# Changing a minibinder against a STAS domain-containing protein

The target is a STAS domain-containing protein from Acidobacteriota: MRQKGNTGNLMNVRSRREGNVAVIYAGDYLNKLSGERIERECQNQLDAGCQSLILSFKETQLVNSIGVSILLGVLDAAEKVGATLVFSDLNKANNELFDMLGLSLHVKIMDDEQAAISALQPATIQNHA

Starting minibinder: MSEEAKELAKRMKKKLKEIAKKKPGFEEQVEKIIKIIDENPEIREKVAERARKSGILLLQIEYILRFAYEGEEELLEFLEKVLKRLA

Here is the predicted structure of the unmutated complex.
């Protein structure tokens, strides 16, 4: 019983809080099923008033076309409510994919979770709205 | 603005019609989506407005249409959901 929470109930999407920042993990393969779970968790955090989200690709090897569309929907949902969503820990292949598809023009991509947390927890470097 | 919304709607419908020609089993779903676009001017205006602000929504719509044309037809149900949320 090494599960402190019920792991079965948390198997949909792994997430955690670092202060006021929610870190959500995209898992190994971002596809329709896992993407819908990620979208639901992001929306739950947004509905609860979270204004700072990190989608971590630390565990992510592959992203398919349906997964990319879902990511764009999550980015749009965060923008709608004025929340900040960043990506972290993209492997080289996924980083190049997102750059080629134009996502990098609409989302800040950070090297790792610590860089992303630092960008979101201290006062933002943005000097305007 | 109104003119931008009309032009975006024309581009979306053109791409949808191309999908229906390529994917005969999806004509009914394509026609449903076109009807949503045609019957809801607020959807057309919101797509144009959001495209001017950041372009994320437009990128999503264009991405869906491209990959649905290339064989990911289940993305059409996501497009329907995206558009309905704008109403």
């Amino acid at each position: 019983m090494r599960q402190k929470g019920n792991t079965g109930n948390l198997m949909n999407v792994r997430s955690r809080r670092e202060g006021n920042v929610a870190v959500i993990y995209a898992g190994d393969y971002l596809n329709k099923l896992s993407g819908e779970r990620i979208e639901r968790e992001c929306q739950n955090q947004l509905d609860a008033g979270c204004q700072s989200l990190i989608l971590s690709f630390k565990e992510t090897q592959l992203v398919n076309s349906i997964g990319v569309s879902i990511l764009l929907g999550v980015l749009d949902a965060a923008e709608k409510v004025g929340a900040t969503l960043v990506f972290s820990d993209l492997n080289k292949a996924n980083n190049e994919l997102f750059d080629m598809l134009g996502l990098s023009l609409h989302v800040k991509i950070m090297d790792d979770e610590q860089a992303a947390i630092s960008a979101l927890q201290p006062a933002t470097i943005q000097n305007h709205a | 603005m109104s003119e931008e919304a009309k032009e975006l709607a024309k581009r979306m419908k053109k791409k949808l019609k191309e999908i229906a020609k390529k994917k005969p089993g999806f004509e009914e779903q394509v026609e449903k989506i076109i009807k949503i676009i045609d019957e809801n001017p607020e959807i057309r205006e919101k797509v144009a407005e959001r495209a001017r602000k950041s372009g994320i929504l437009l990128l999503q719509i264009e991405y869906i249409l491209r990959f649905a044309y290339e064989g990911e037809e289940e993305l059409l149900e996501f497009l329907e959901k995206v558009l309905k949320r704008l109403a």

All structures and effects on binding here are computed, not measured.

## Candidate 1: R50M+L59I+F78W

Compared with the starting design, our first parent, R50M+L59I+F78W produces far looser predicted binding. In the parent, binder Arg50 pairs with target Asp76, binder Leu59 rests on target Leu72, and binder Phe78 covers target Lys32, Ile66 and Ile70. The candidate has no reliable pose, so lost charge and altered packing are both suspects.

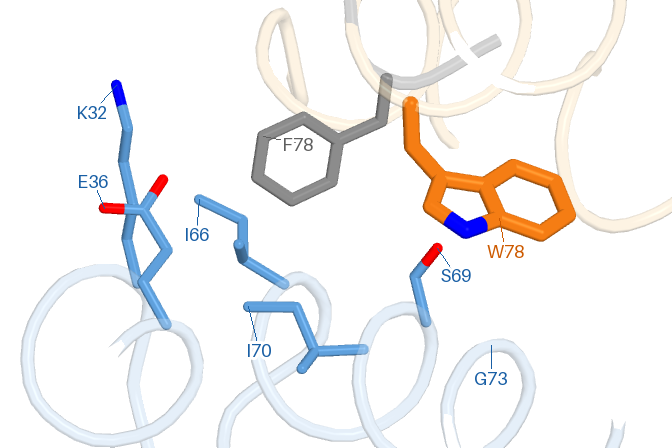
F78W overlaid on the parent's pose near target Lys32, Ile66 and Ile70, with the old side chain gray, the new orange and the target blue. Dashes in these pictures mark polar contacts in a single prediction; the discussion ignores those that don't recur across predictions.

## Candidate 2: I56N

I56N is expected to lower affinity sharply. Binder Ile56 nestles against target Leu75, Asp76, Glu79 and His106. Asparagine probably offers too little nonpolar surface to fill that space.

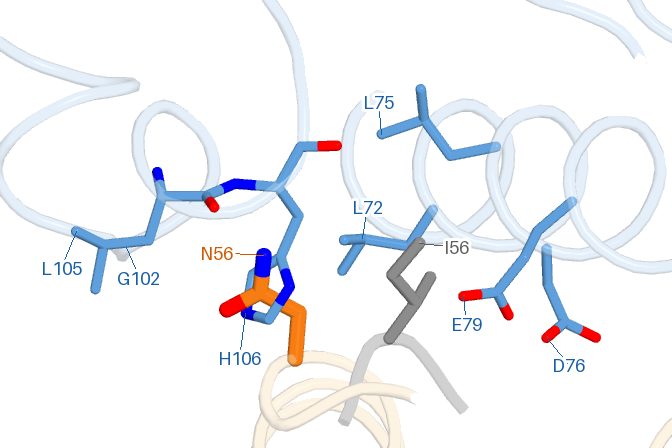
I56N overlaid on the parent's pose near target Leu75, Asp76, Glu79 and His106.

## Candidate 3: L59R

With L59R, the binder may well bind much less avidly. Binder Leu59's hydrophobic contact with target Leu72 gives way to a long, charged side chain, and in this sequence no convincing pose emerges.

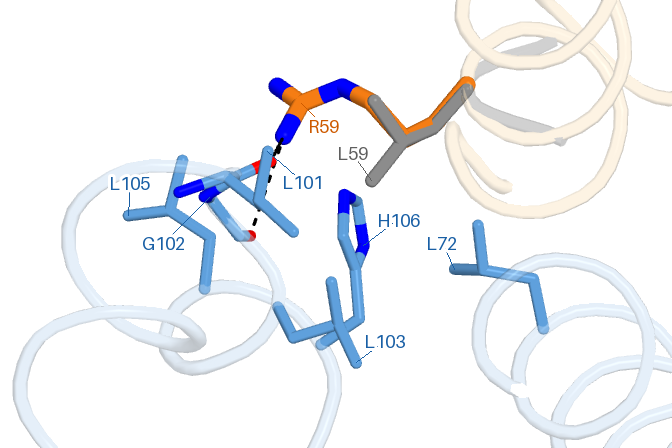
L59R near target Leu72, Leu101 and His106.

## Candidate 4: L57S+I64M+R85K

L57S+I64M+R85K produces far weaker modelled binding. Binder Leu57 and Ile64 only graze target Asp76 and Ser69, respectively, while binder Arg85 forms a salt bridge with target Glu39. Lysine keeps that charge with different geometry, and the culprit is unclear.

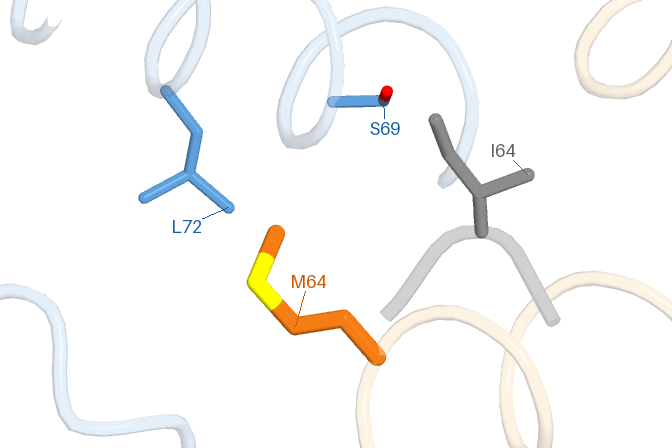
I64M overlaid on the parent's pose near target Ser69 and Leu72.

## Candidate 5: R50G+Q60N+R66Q

R50G+Q60N+R66Q is expected to cut affinity steeply. Binder Gln60 hydrogen-bonds to the backbone of target Ser69, which the shorter asparagine may not reach. Glycine removes binder Arg50's salt bridge and could loosen its helix. Binder Arg66 merely brushes target Leu101.

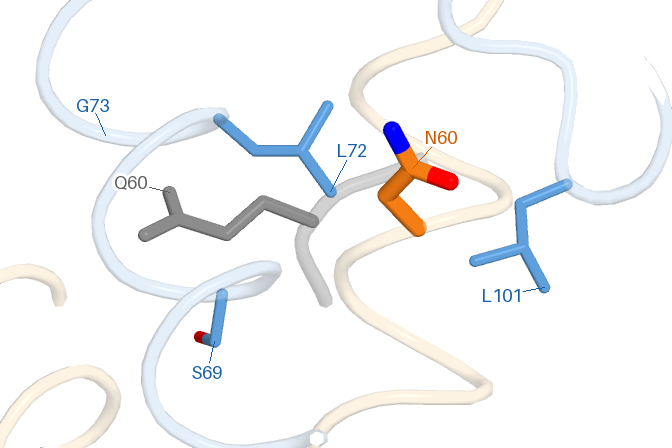
Q60N overlaid on the parent's pose near target Ser69 and Leu72.

## Candidate 6: F67N

With F67N, the binder is predicted to hold on far less avidly. Binder Phe67 has no lasting contact with the target, so the interface does not explain this. Asparagine's poor fit in helices might contribute.

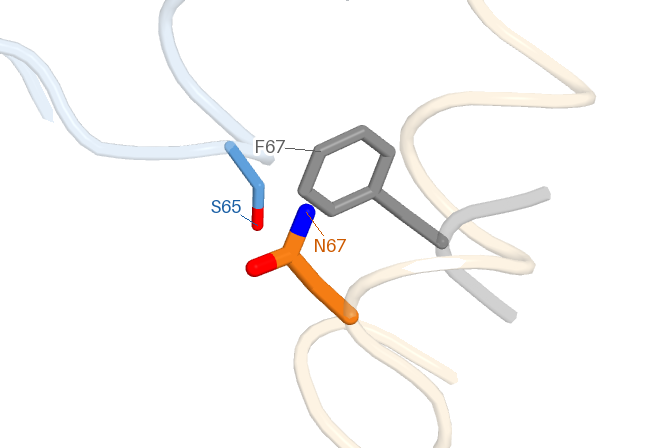
F67N overlaid on the parent's pose near target Ser65.

## Candidate 7: L59Y+I64A+L75I

L59Y+I64A+L75I produces much looser computed binding. Binder Leu59 and Leu75 lean on target Leu72 and Ile66, respectively. A ring and a β-branched side chain may fit those spots badly, while trimming binder Ile64 could leave a gap.

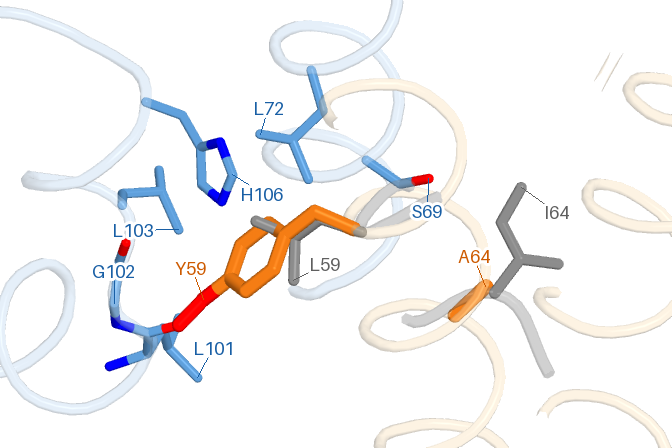
L59Y+I64A near target Ser69, Leu72 and Leu101.

## Candidate 8: R50D+G55A+I56M

R50D+G55A+I56M is expected to reduce affinity greatly. Aspartate at binder position 50 would face target Asp76, turning attraction into repulsion. The other changes may stiffen the binder's loop near target His106 and reshape binder Ile56's snug packing.

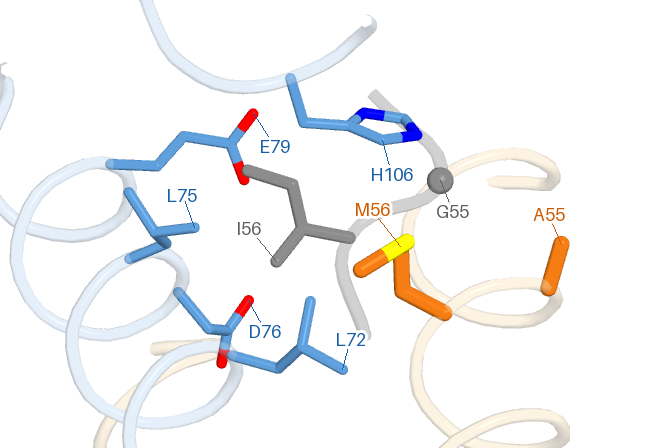
G55A+I56M overlaid on the parent's pose near target Leu75, Glu79 and His106.

## Candidate 9: S54Q+E72T+E74S

With S54Q+E72T+E74S, the binder may well bind far less avidly. Serine cannot reproduce binder Glu74's salt bridge with target Lys32, and glutamine may disturb binder Ser54's hydrogen bonds to target Glu79 and His106. Binder Glu72 only skims target Ser65.

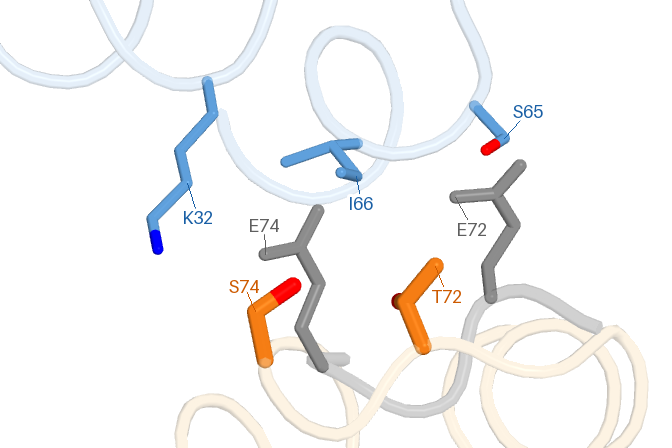
E72T+E74S overlaid on the parent's pose near target Lys32, Ser65 and Ile66.

## Candidate 10: L59R+F67K+F78Q

L59R+F67K+F78Q produces tighter predicted binding and becomes the parent. Binder Arg59 trades leucine's contact with target Leu72 for packing and a hydrogen bond with target His106. Binder Lys67 reaches target Ser65, and binder Gln78 keeps only Ile66 of phenylalanine's target partners. Binder Tyr63's hydrogen bond shifts from the backbone of target Ser65 to its side chain.

Long polar side chains can both pack and face water, which may suit these spots. Since L59R alone fared badly, it apparently depends on one or both companions.

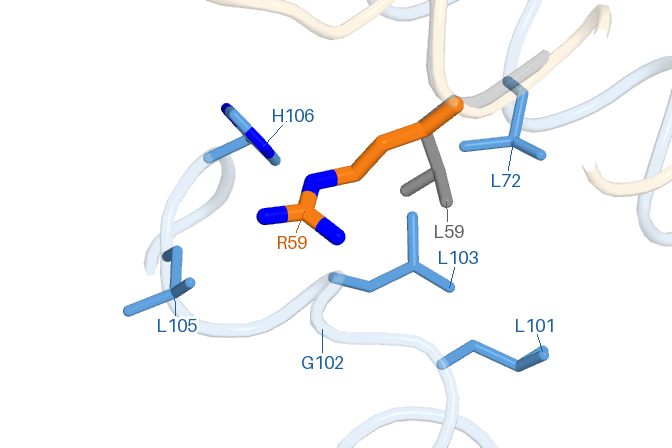
L59R near target Leu72, Gly102 and His106.

## Candidate 11: Q60T+Y63S+K67T

Q60T+Y63S+K67T is expected to lower affinity drastically. Binder Tyr63 spreads across target Ser65, Val68, Ser69, Leu72 and Leu101, flanked by binder Gln60 and Lys67. Shortening all three probably hollows out the interface.

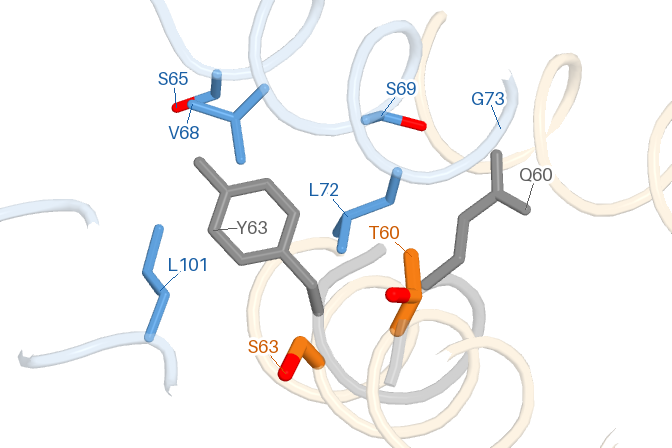
Q60T+Y63S overlaid on the parent's pose near target Val68, Ser69 and Leu72.

## Candidate 12: I56T+R59Q+L75N

With I56T+R59Q+L75N, the binder likely binds much less avidly in the model. Polar groups replace binder Ile56, against target Leu75, and binder Leu75, against target Ile66, plausibly weakening hydrophobic packing. Glutamine may also miss binder Arg59's bond to target His106.

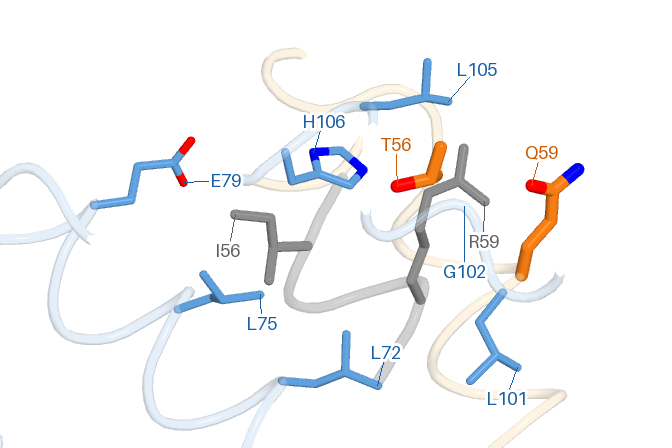
I56T+R59Q overlaid on the parent's pose near target Leu72, Leu75 and His106.

## Candidate 13: R85H

R85H produces far looser modelled binding. Histidine is shorter than arginine and mostly neutral, so it probably cannot sustain binder Arg85's salt bridge with target Glu39.

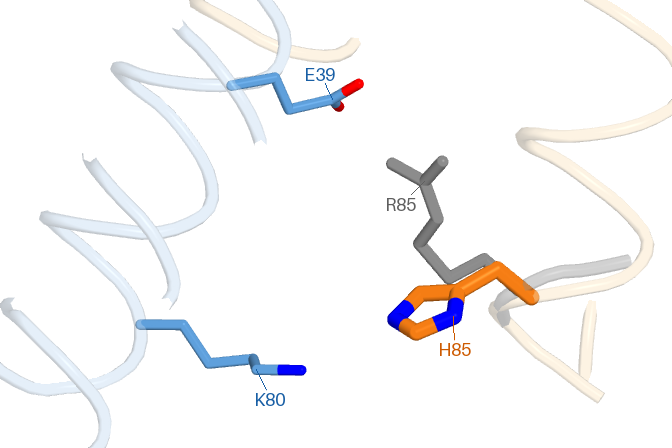
R85H overlaid on the parent's pose near target Glu39 and Lys80.

## Candidate 14: E72D

E72D is expected to weaken affinity severely. In this parent, the binder's loop residue Glu72 hydrogen-bonds to target Ser65. Aspartate keeps the charge but is a methylene shorter, suggesting that reach matters.

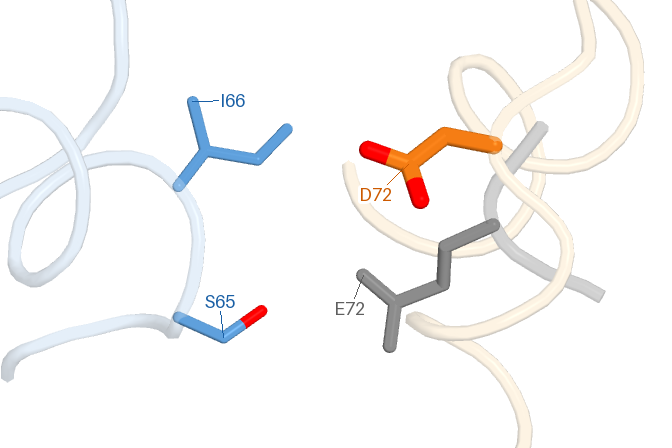
E72D near target Ser65 and Ile66.

## Candidate 15: K23N

With K23N, the binder may well bind more avidly, and this prediction makes it the parent. Neither residue at this binder loop position steadily touches the target, so direct contacts offer no explanation. Elsewhere, binder Ile56 gains packing on target Leu72, binder Tyr63 loses its hydrogen bond to target Ser65, and binder Leu75 slips from target Ser65 and Ile66.

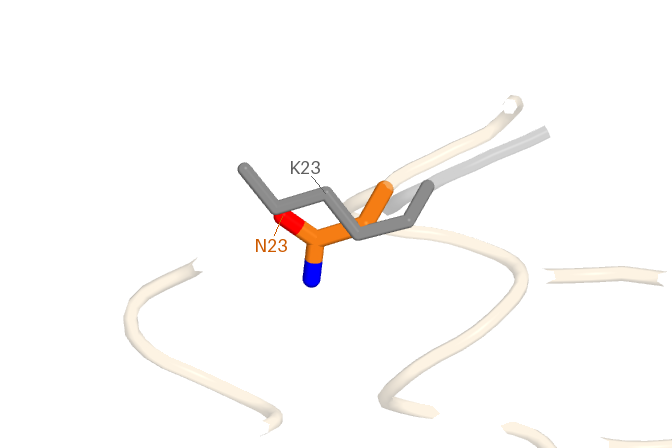
K23N, with no target residue close enough to draw.

## Candidate 16: M12I+Q29K+L75M

M12I+Q29K+L75M produces tighter computed binding and is carried forward. Binder Met75 settles against target Ser65 and Ile66, which leucine had only grazed, perhaps because methionine is longer and more flexible. Binder positions 12 and 29 make no lasting target contact, but could contribute indirectly. Binder Arg59 gains a hydrogen bond to the backbone of target Gly102, while binder Glu77 loses a salt bridge with target Lys32.

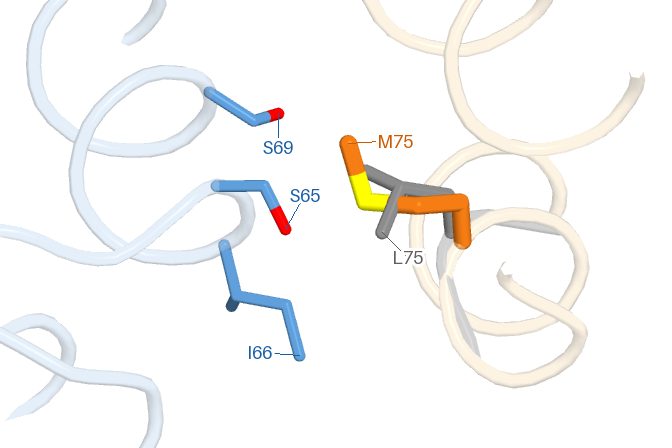
L75M near target Ser65, Ile66 and Ser69.

## Candidate 17: L57Y+R59I+Y63H

L57Y+R59I+Y63H is expected to lower affinity, so the parent stays. Binder Ile59 still touches target Leu72 but cannot make arginine's hydrogen bonds to the backbone of target Leu101 and Gly102. Binder His63 lets go of target Leu101, though it gains target Leu72 and a bond to the target's Ser65 backbone.

Binder Tyr57 now presses on target Asp76. Binder Ser54 gains hydrogen bonds to target Asp76 and Glu79, but it and binder Ile56 stop packing against the latter. The losses around target Leu101 may outweigh these gains.

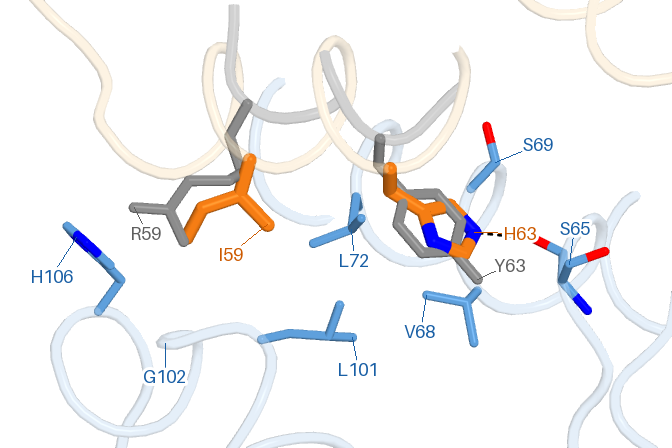
R59I+Y63H near target Ser65, Leu72, Leu101 and Gly102.

## Candidate 18: K53H+Q60I+R85H

With K53H+Q60I+R85H, the binder is predicted to bind far less avidly. Isoleucine cannot make binder Gln60's hydrogen bonds to target Ser69, and R85H, already costly alone, again threatens the pairing with target Glu39. Binder Lys53 hardly meets target Glu79.

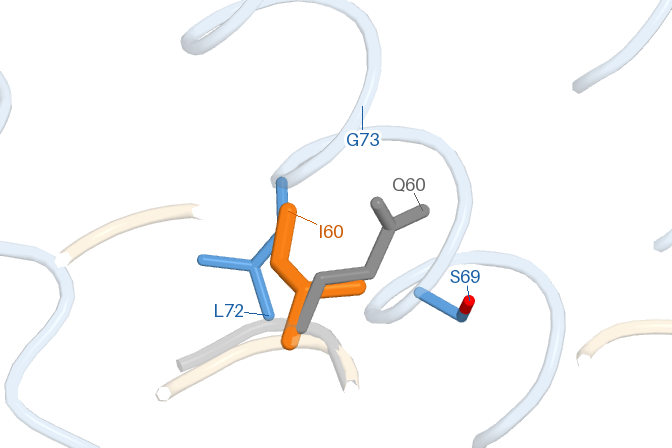
Q60I overlaid on the parent's pose near target Ser69, Leu72 and Gly73.

## Candidate 19: R50D+S54E+Y63D

R50D+S54E+Y63D produces much looser predicted binding. Binder Arg50 now pairs with target Asp76 and Glu79, and binder Ser54 sits against the latter, so acids at these positions are probably repelled. Aspartate also replaces binder Tyr63's ring with a charge beside the target's nonpolar Val68 and Leu101.

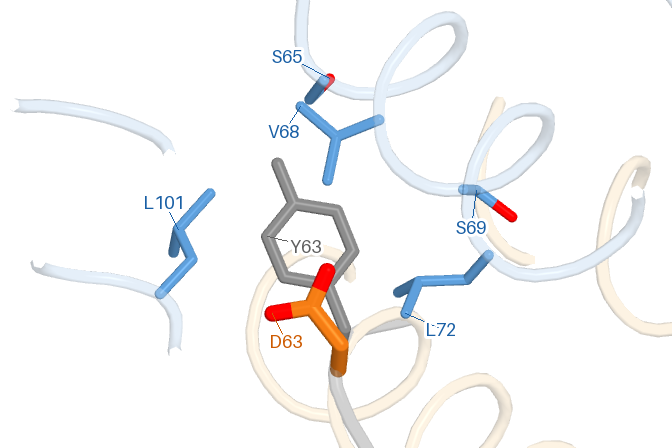
Y63D overlaid on the parent's pose near target Ser65, Val68 and Leu101.

## What the predictions favor

Candidate 16 is the best overall, carrying M12I+K23N+Q29K+L59R+F67K+L75M+F78Q. It has a confidently modelled interface and is predicted to bind far better than the start.

Final sequence: MSEEAKELAKRIKKKLKEIAKKNPGFEEKVEKIIKIIDENPEIREKVAERARKSGILLRQIEYILRKAYEGEEEMLEQLEKVLKRLA

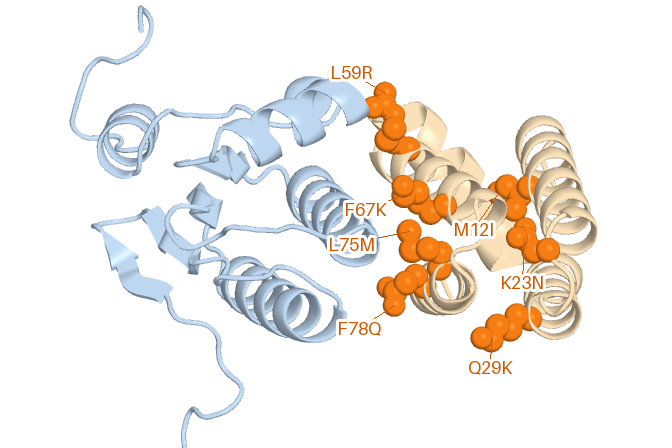
The final complex, with the target pale blue, the binder pale orange and side chains that differ from the start as orange spheres.

The predictions favor a nonpolar core: binder Ile56 against target Leu72, Leu75 and His106, binder Tyr63 over target Val68 and Leu101, and binder Met75 on target Ile66.

Around it, they favor polar side chains with reach. Binder Gln60 bonds to target Ser69, and binder Glu72 to target Ser65. Binder Arg59 bonds to the backbone of target Leu101 and Gly102, though it appears in improved designs only alongside binder Lys67 and Gln78.

Opposite charges complete the fit: binder Arg50 with target Asp76 and Glu79, binder Glu74 with target Lys32, binder Lys81 with target Glu36, and binder Arg85 with target Glu39.

Single changes argue against asparagine at binder positions 56 and 67, and against shortening binder Glu72 or Arg85. Combined changes suggest, less firmly, avoiding acids at binder positions 50 and 54 and small side chains at 60 and 63.